An exposed β-strand poses a double problem for a binder. Its backbone needs hydrogen-bond partners in the right register, while its side chains, here a mix of greasy valine and leucine with polar threonine and glutamine, need compatible neighbors. Such a strand ran through the site on this target, a DUF2190 family protein from Enterobacterales.

Target sequence: MVTQQVVLTTTVVATDTLTQQRLVSVTGGLCKSGDVPLGVAEVGGKAGDAVPVNVLGIIAVEAGGVIDAGAALAVDDQGRVVAGGGKTRSKRATEDGKPDTPQPEDPKPAEPTGDEPASATTVGIALDAASGEGQFIRVLWRV

The starting minibinder, 82 residues long: GTLYTYPVDYDSLKTNKVIKVPVKDGNLIAKLESIEKLSDTEYLWTVENYYEKDGVETYLYTRLYLPDSKEKAKFYFTYFDQ

Backbone model:
């Protein structure tokens, strides 16, 4: 038997319809891409309902598509988790374009501008794989 | 996997400190360890969760709840069977 290992559950008064095991935003509505995630609804609810929301632990969440175990996760527009949350940072640390010796004054913006990130907020790491949308997976919640 | 969600009766947990819920191959047990006052209107409930089979309890995790002060706390067990 496998179960969630939820460390903290808080109560949220829903501001819109919430769906069991889908994400809830800090404003109390279903979390969509671009919103700030709070946690995952333990049961569904309608606007005005007090709904238990899991905000810390290993939480079961509905997948919005194919996900490999270990993937960083983001939220889709239906409050489900999808692969592709957040960017890997170690990769771009280097743009040492100069093979030989960089000079210091380089034209500054070595910085990756914000490739848009809005929807890149990660909510956690997949502990299980999903073969398609609608499956439930364990997520190590790391907002 | 299939999700199973079972409501835990708040008054029973507060009064008896233990709720046992049958599952496919044993029982899930919630034990109220403490209720801590955080403010005049907010309390923190600490609940330990166990799996029990044939009289043997195995600790699973500790769960903290912050009930809505406008309504009685709503507690649930949720597990999924892979």
């Amino acid at each position: 038997m496998v179960t969630q290992q939820v460390v903290l559950t808080t109560t949220v008064v829903a501001t819109d319809t919430l769906t069991q095991q889908r994400l809830v935003s800090v404003t109390g509505g279903l979390c969509k891409s671009g919103d700030v995630p709070l946690g995952v609804a333990e049961v569904g609810g309608k606007a005005g309902d007090a709904v238990p929301v899991n905000v810390l632990g290993i939480i079961a969440v509905e997948a919005g598509g194919v996900i490999d175990a270990g993937a960083a996760l983001a939220v889709d527009d239906q409050g489900r988790v999808v692969a592709g949350g957040g960017k890997t940072r170690s990769k771009r640390a280097t743009e040492d374009g100069k093979p030989d010796t960089p000079q210091p004054e380089d034209p500054k913006p070595a910085e990756p501008t914000g490739d848009e990130p809005a929807s890149a907020t990660t909510v956690g790491i997949a502990l299980d794989a999903a073969s398609g949308e609608g499956q439930f997976i364990r997520v190590l919640w790391r907002v | 996997g299939t999700l199973y969600t079972y409501p835990v009766d708040y008054d029973s947990l507060k009064t008896n400190k233990v709720i046992k819920v049958p599952v496919k191959d044993g029982n899930l047990i919630a034990k109220l360890e403490s209720i801590e006052k955080l403010s005049d209107t907010e309390y923190l409930w600490t609940v330990e969760n166990y799996y029990e089979k044939d009289g043997v309890e195995t600790y699973l995790y500790t769960r903290l709840y912050l009930p809505d002060s406008k309504e009685k706390a709503k507690f649930y067990f949720t597990y999924f069977d892979q």

All structures and binding effects described here were predicted by computation, and none was measured.

In the starting model, the binder's fifth strand paired with target Val7, Thr9 and Thr11, and its sixth strand ran along the target's N-terminus. Each mutant was built from, and compared with, the best design so far, called the reference.

The first mutant was T5H+L28Y+T78H. Binder Thr5 had hydrogen-bonded to target Gln20, Leu28 had rested on target Met1, and Thr78 had bonded to target Thr3 and Glu42. The calculation disfavored the combination. No reliable bound arrangement emerged, so it is only a guess that histidine was too bulky to replace the threonines.

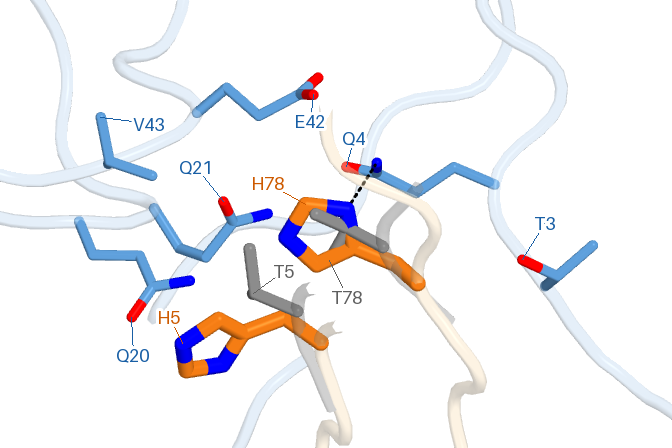
T78H and T5H near target Thr3, Gln20 and Glu42, with old side chains gray, new ones orange and target residues blue. The close-ups each come from a single predicted structure, whose polar contacts are dashed; the discussion ignores those that don't recur across predictions.

Y61G+F80I replaced two binder rings: Tyr61, against target Gln5, and Phe80, against target Val2, Ala60 and Arg138. Predicted binding was essentially unchanged, and the reference stayed. Gly61 made no lasting contact, while Ile80 kept the backbone bond to target Val2 and met Ala60 and Phe136. A new contact between binder Leu60 and target Thr3 may have offset the losses.

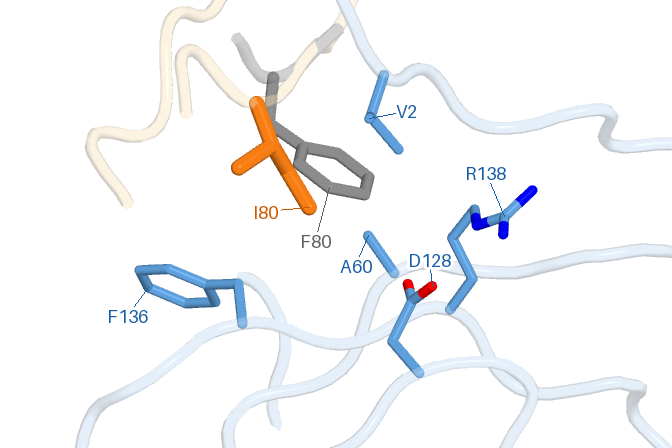
F80I among target Val2, Ala60, Phe136 and Arg138.

E71N+K74L altered a binder loop, where Glu71 had grazed target Ala50 and Lys74 had hydrogen-bonded to that residue's backbone. The pair was predicted to stabilize the complex and became the reference. Asn71 had no steady partner and Leu74 only brushed target Pro52, so contacts did not explain the gain. Perhaps an uncharged loop cost less to pull out of water.

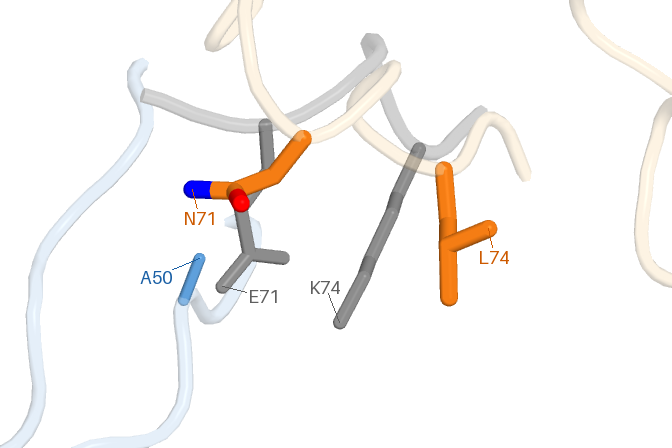
K74L and E71N beside target Ala50.

Before Y61F+D68P, binder Tyr61 lay along target Gln4, Gln5 and Val6, and Asp68 touched target Thr11. These substitutions were expected to hurt. Phe61 retained only target Gln5, and Pro68 still met Thr11. Since an earlier mutant had tolerated glycine at 61, proline's constraint on the strand was a plausible cause.

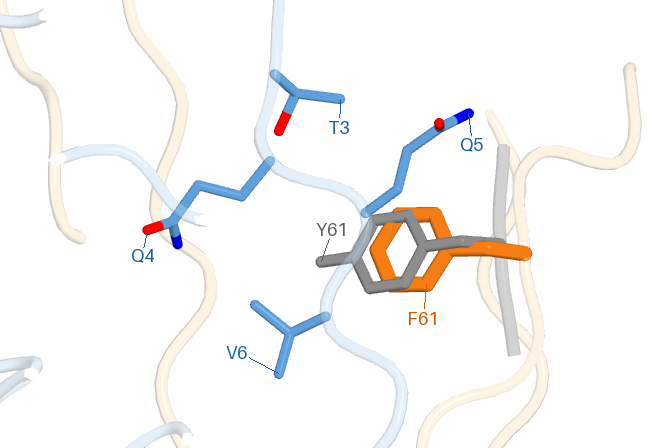
Y61F alongside target Gln4, Gln5 and Val6.

A73L+F77L changed two marginal contacts, binder Ala73 with target Thr11 and binder Phe77 with target Glu42. The mutant was disfavored by the calculation. Leu73 reached target Thr11 and Pro52, but Leu77 engaged nothing consistently. The lost ring may have supported the binder's own sheet.

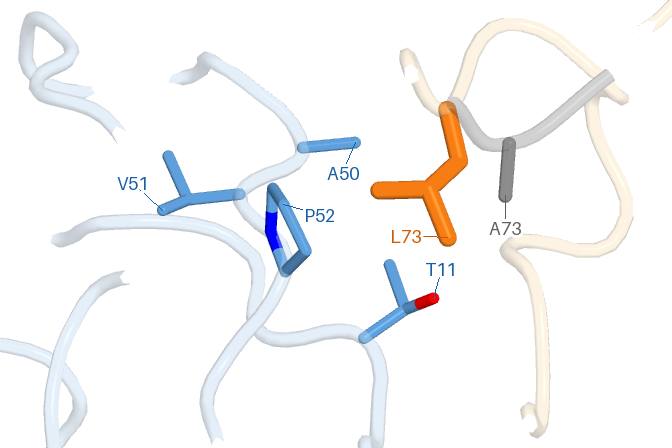
A73L near target Thr11 and Pro52.

Next came L3R+T62E+D81R. Binder Leu3 had nestled against target Gln20, Gln21 and Phe136, while Thr62 had skimmed target Val6 and Val7, and Asp81 target Met1. The set was predicted to destabilize the complex. Arg3 hydrogen-bonded to target Gln20 but left Gln21, and binder Phe80 lost target Arg138. Added positive charge may have suited that neighborhood poorly.

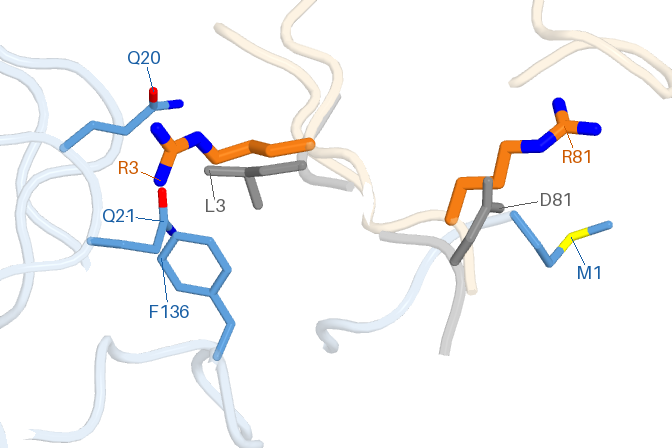
L3R and D81R with target Met1, Gln20, Gln21 and Phe136.

Y51K+Y76Q+F77L removed three binder aromatics, of which only Tyr76 was firmly engaged, covering target Glu42, Val43 and Pro52. The calculation disfavored it. Lys51 found target Met1, but Gln76 fell short of target Pro52, and binder Arg63 lost its hydrogen bonds to target Thr9 and Asn54. A broad ring at 76 may have helped organize this patch.

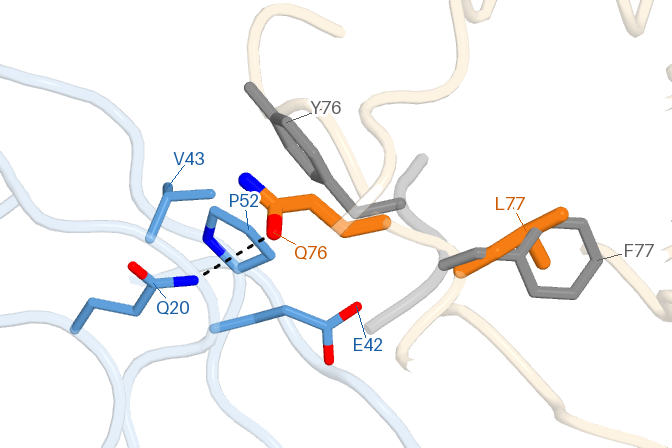
Y76Q and F77L near target Glu42, Val43 and Pro52.

Y61Q+L64K+P67I lay within the binder's fifth strand. Tyr61 had spanned target Gln4 to Val6, Leu64 had paired with target Val7 and Thr9 while touching Leu8, and Pro67 had grazed target Thr11. The trio was expected to hurt badly. Without a trustworthy model of the complex, contacts could not show why.

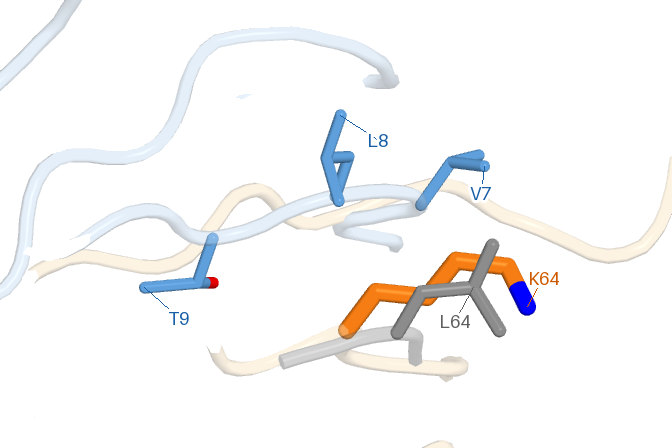
L64K laid onto the earlier design's pose, beside target Val7, Leu8 and Thr9.

L64I+L66N+F80L involved binder Leu64 and Phe80 again, along with Leu66, which had leaned on target Leu8 and Thr10 and paired with Thr9 and Thr11. Destabilization was predicted. Ile64 preserved its contacts, but Asn66 lost the side-chain packing and the backbone-to-backbone bond with target Thr11, and Leu80 moved toward target Phe136 and Ile137. Either change could have been responsible.

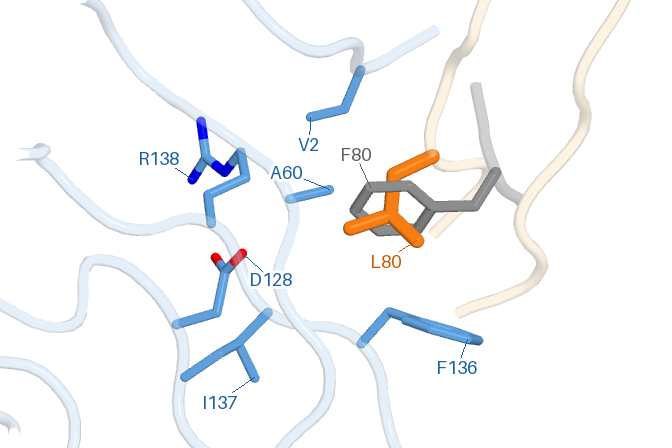
F80L amid target Val2, Ala60, Phe136, Ile137 and Arg138.

L64K+P67I+Y79F combined the substitutions near target Leu8 and Thr11 with one at binder Tyr79, which had covered target Met1 and Thr3. The calculation strongly favored this mutant, and it became the reference. Lys64 kept the backbone pairing, Ile67 stayed peripheral and Phe79 held the same partners, while binder positions 64 and 66 both let go of target Leu8. Those contacts did not account for the gain. L64K+P67I had fared very differently alongside Y61Q, suggesting that the residues at 61, 79 or both mattered greatly.

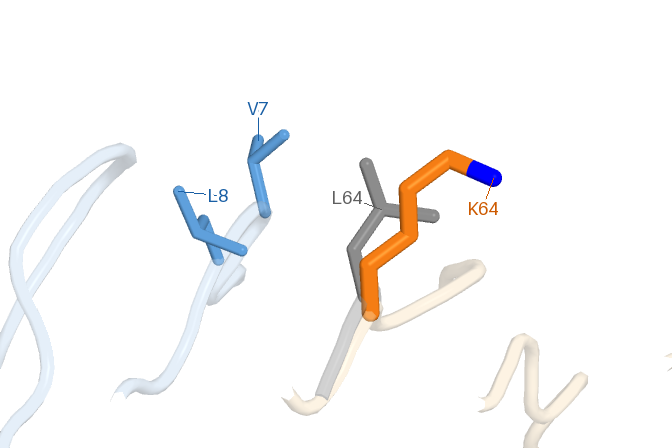
L64K next to target Val7 and Leu8.

D68M+Q82L made two binder positions greasier: Asp68, on target Thr11, and Gln82, on target Val2. The change was expected to hurt. Leu82 added target Asp128, but Met68 hardly reached Thr11, and binder Tyr61 slipped off target Gln4 and Val6. Placing leucine beside a carboxylate was probably poor compensation.

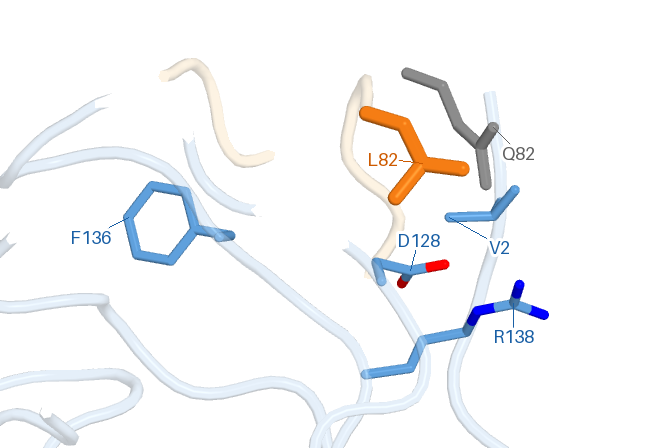
Q82L near target Val2 and Asp128.

A73V+T78R enlarged binder Ala73, by now tucked against target Ala50, Val51 and Pro52, and binder Thr78, bonded to target Thr3 and Glu42. It was predicted to destabilize the complex severely. No dependable pose was found, though crowding seemed possible, since every mutant enlarging either position had lost ground.

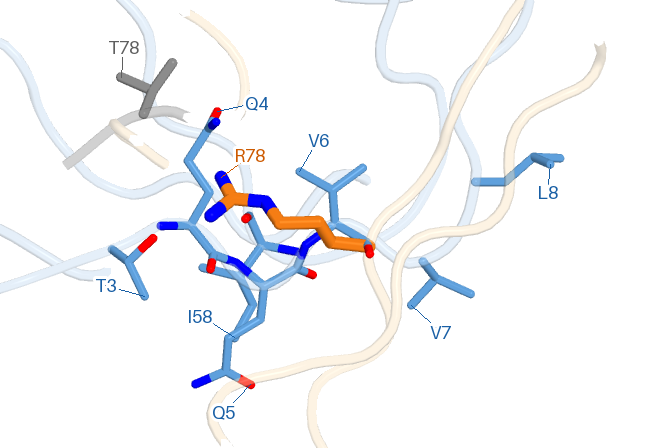
T78R laid onto the earlier design's pose, with target Thr3 through Leu8 and Ile58.

In N27D+F79A+F80Y, binder Asn27 had lacked a regular partner, Phe79 had covered target Met1 and Thr3, and Phe80 had sat among target Val2, Thr3, Ala60 and Arg138. The calculation heavily disfavored the result and left the binding mode uncertain. Deleting one ring and adding a hydroxyl to the other may have spoiled the fit around the target's N-terminus.

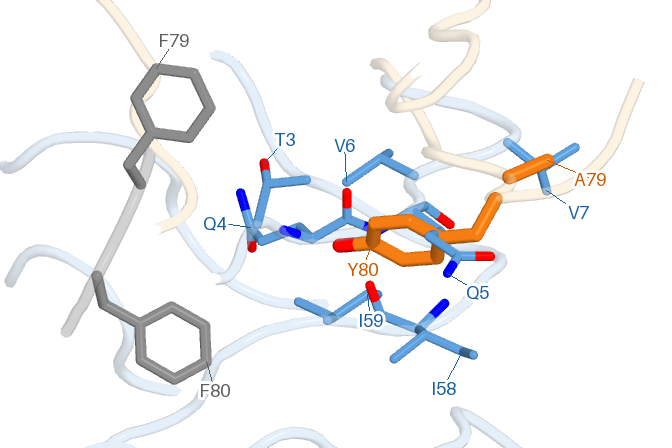
F80Y and F79A laid onto the earlier design's pose, near target Thr3 through Val7, Ile58 and Ile59.

Y65T+L66N changed binder Tyr65, against target Thr9, and Leu66, against target Thr10. This pair was expected to hurt binding. Thr65 kept its partner, but Asn66 again gave up target Thr10 and the backbone pairing with Thr11, and binder Arg63 lost its bonds to target Thr9 and Asn54. Asparagine's weak preference for strands could explain both mutants containing it.

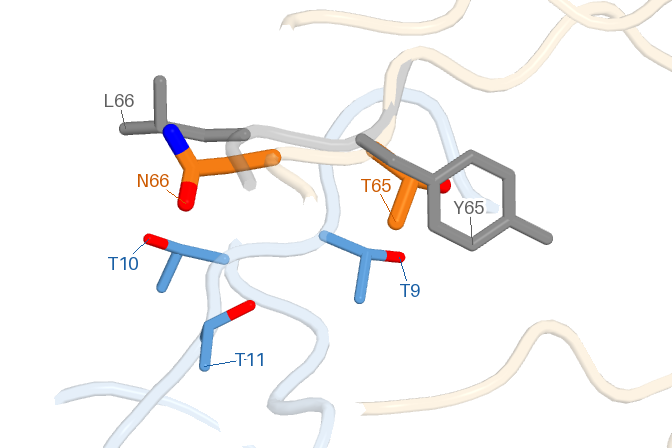
L66N and Y65T opposite target Thr9, Thr10 and Thr11.

R63V+Y65R+N71D replaced binder Arg63, which had formed a salt bridge with target Glu42 and hydrogen bonds with Thr9 and Asn54. Binder Tyr65 had touched target Thr9, and Asn71 had settled on target Val13. A large destabilization was predicted. Val63 kept only a contact with target Val6, Arg65 stayed on Thr9, and Asp71 disengaged. Losing the polar network was the likeliest cause, and an arginine two positions along did not rebuild it.

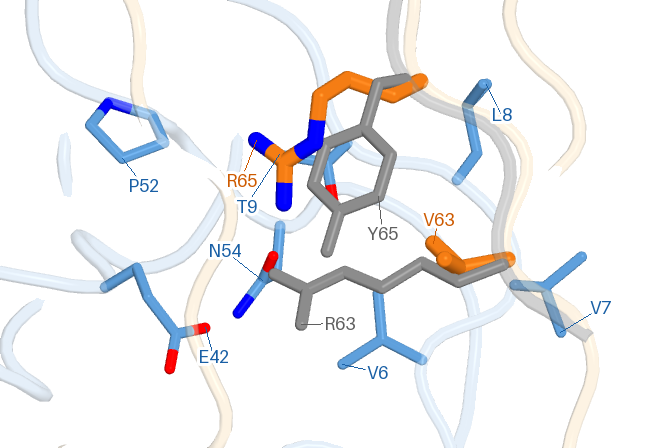
R63V and Y65R with target Val6, Thr9, Glu42 and Asn54.

Y61L+K64R+F80I altered binder Tyr61 along target Gln4 to Val6, Lys64 opposite target Val7 and Thr9, and Phe80 beside target Val2. It was strongly disfavored by the calculation. The binder shifted, Arg64 lost the strand pairing, and Leu61 and Ile80 merely brushed target Gln4. Both rings had been removed before with little effect, so the fault may have lain with Arg64, with leucine specifically at 61, or with the combination in this newer reference.

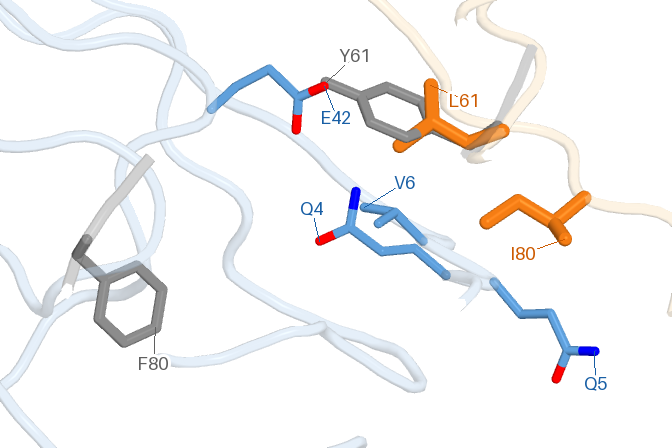
F80I and Y61L near target Gln4, Gln5, Val6 and Glu42, with the old binder laid onto the new pose.

The best design overall carried L64K+P67I+E71N+K74L+Y79F. The calculation favored it far above the start and modelled its interface with confidence.

Its sequence: GTLYTYPVDYDSLKTNKVIKVPVKDGNLIAKLESIEKLSDTEYLWTVENYYEKDGVETYLYTRKYLIDSKNKALFYFTFFDQ

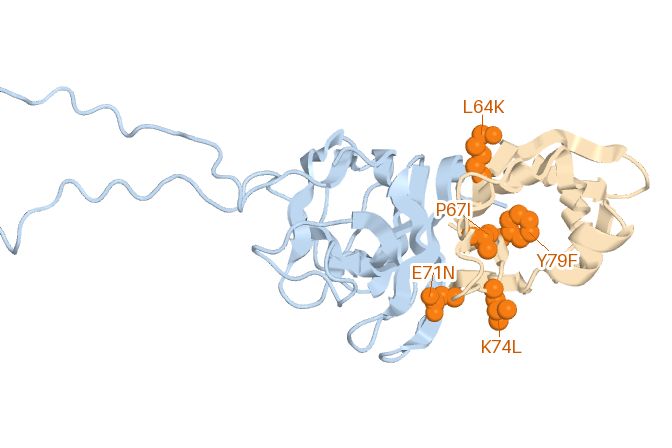
The whole final complex, target pale blue and binder pale orange, with side chains that differ from the start as orange spheres.

The predictions favored a binder that paired its backbone at positions 64 and 66 with target Val7, Thr9 and Thr11. Leucine suited 66, whereas 64 could be lysine in a suitable background. Binder Arg63 supplied a long, charged link to target Glu42, Thr9 and Asn54, joined at Glu42 by the small hydroxyl side chain of Thr78 and the ring of Tyr76. Binder Tyr61, Phe79 and Phe80 lined the target's N-terminal stretch, Leu3 met target Phe136, and the preferred binder loop was uncharged at 71 and 74 and small at 73.

The calculation disfavored mutants that removed binder Arg63, put asparagine at 66, enlarged 73 or 78, replaced Asp68, or stripped the rings from 76, 77 or 79. Because every substitution came with others, these predicted preferences were firmer for the combinations than for any single residue.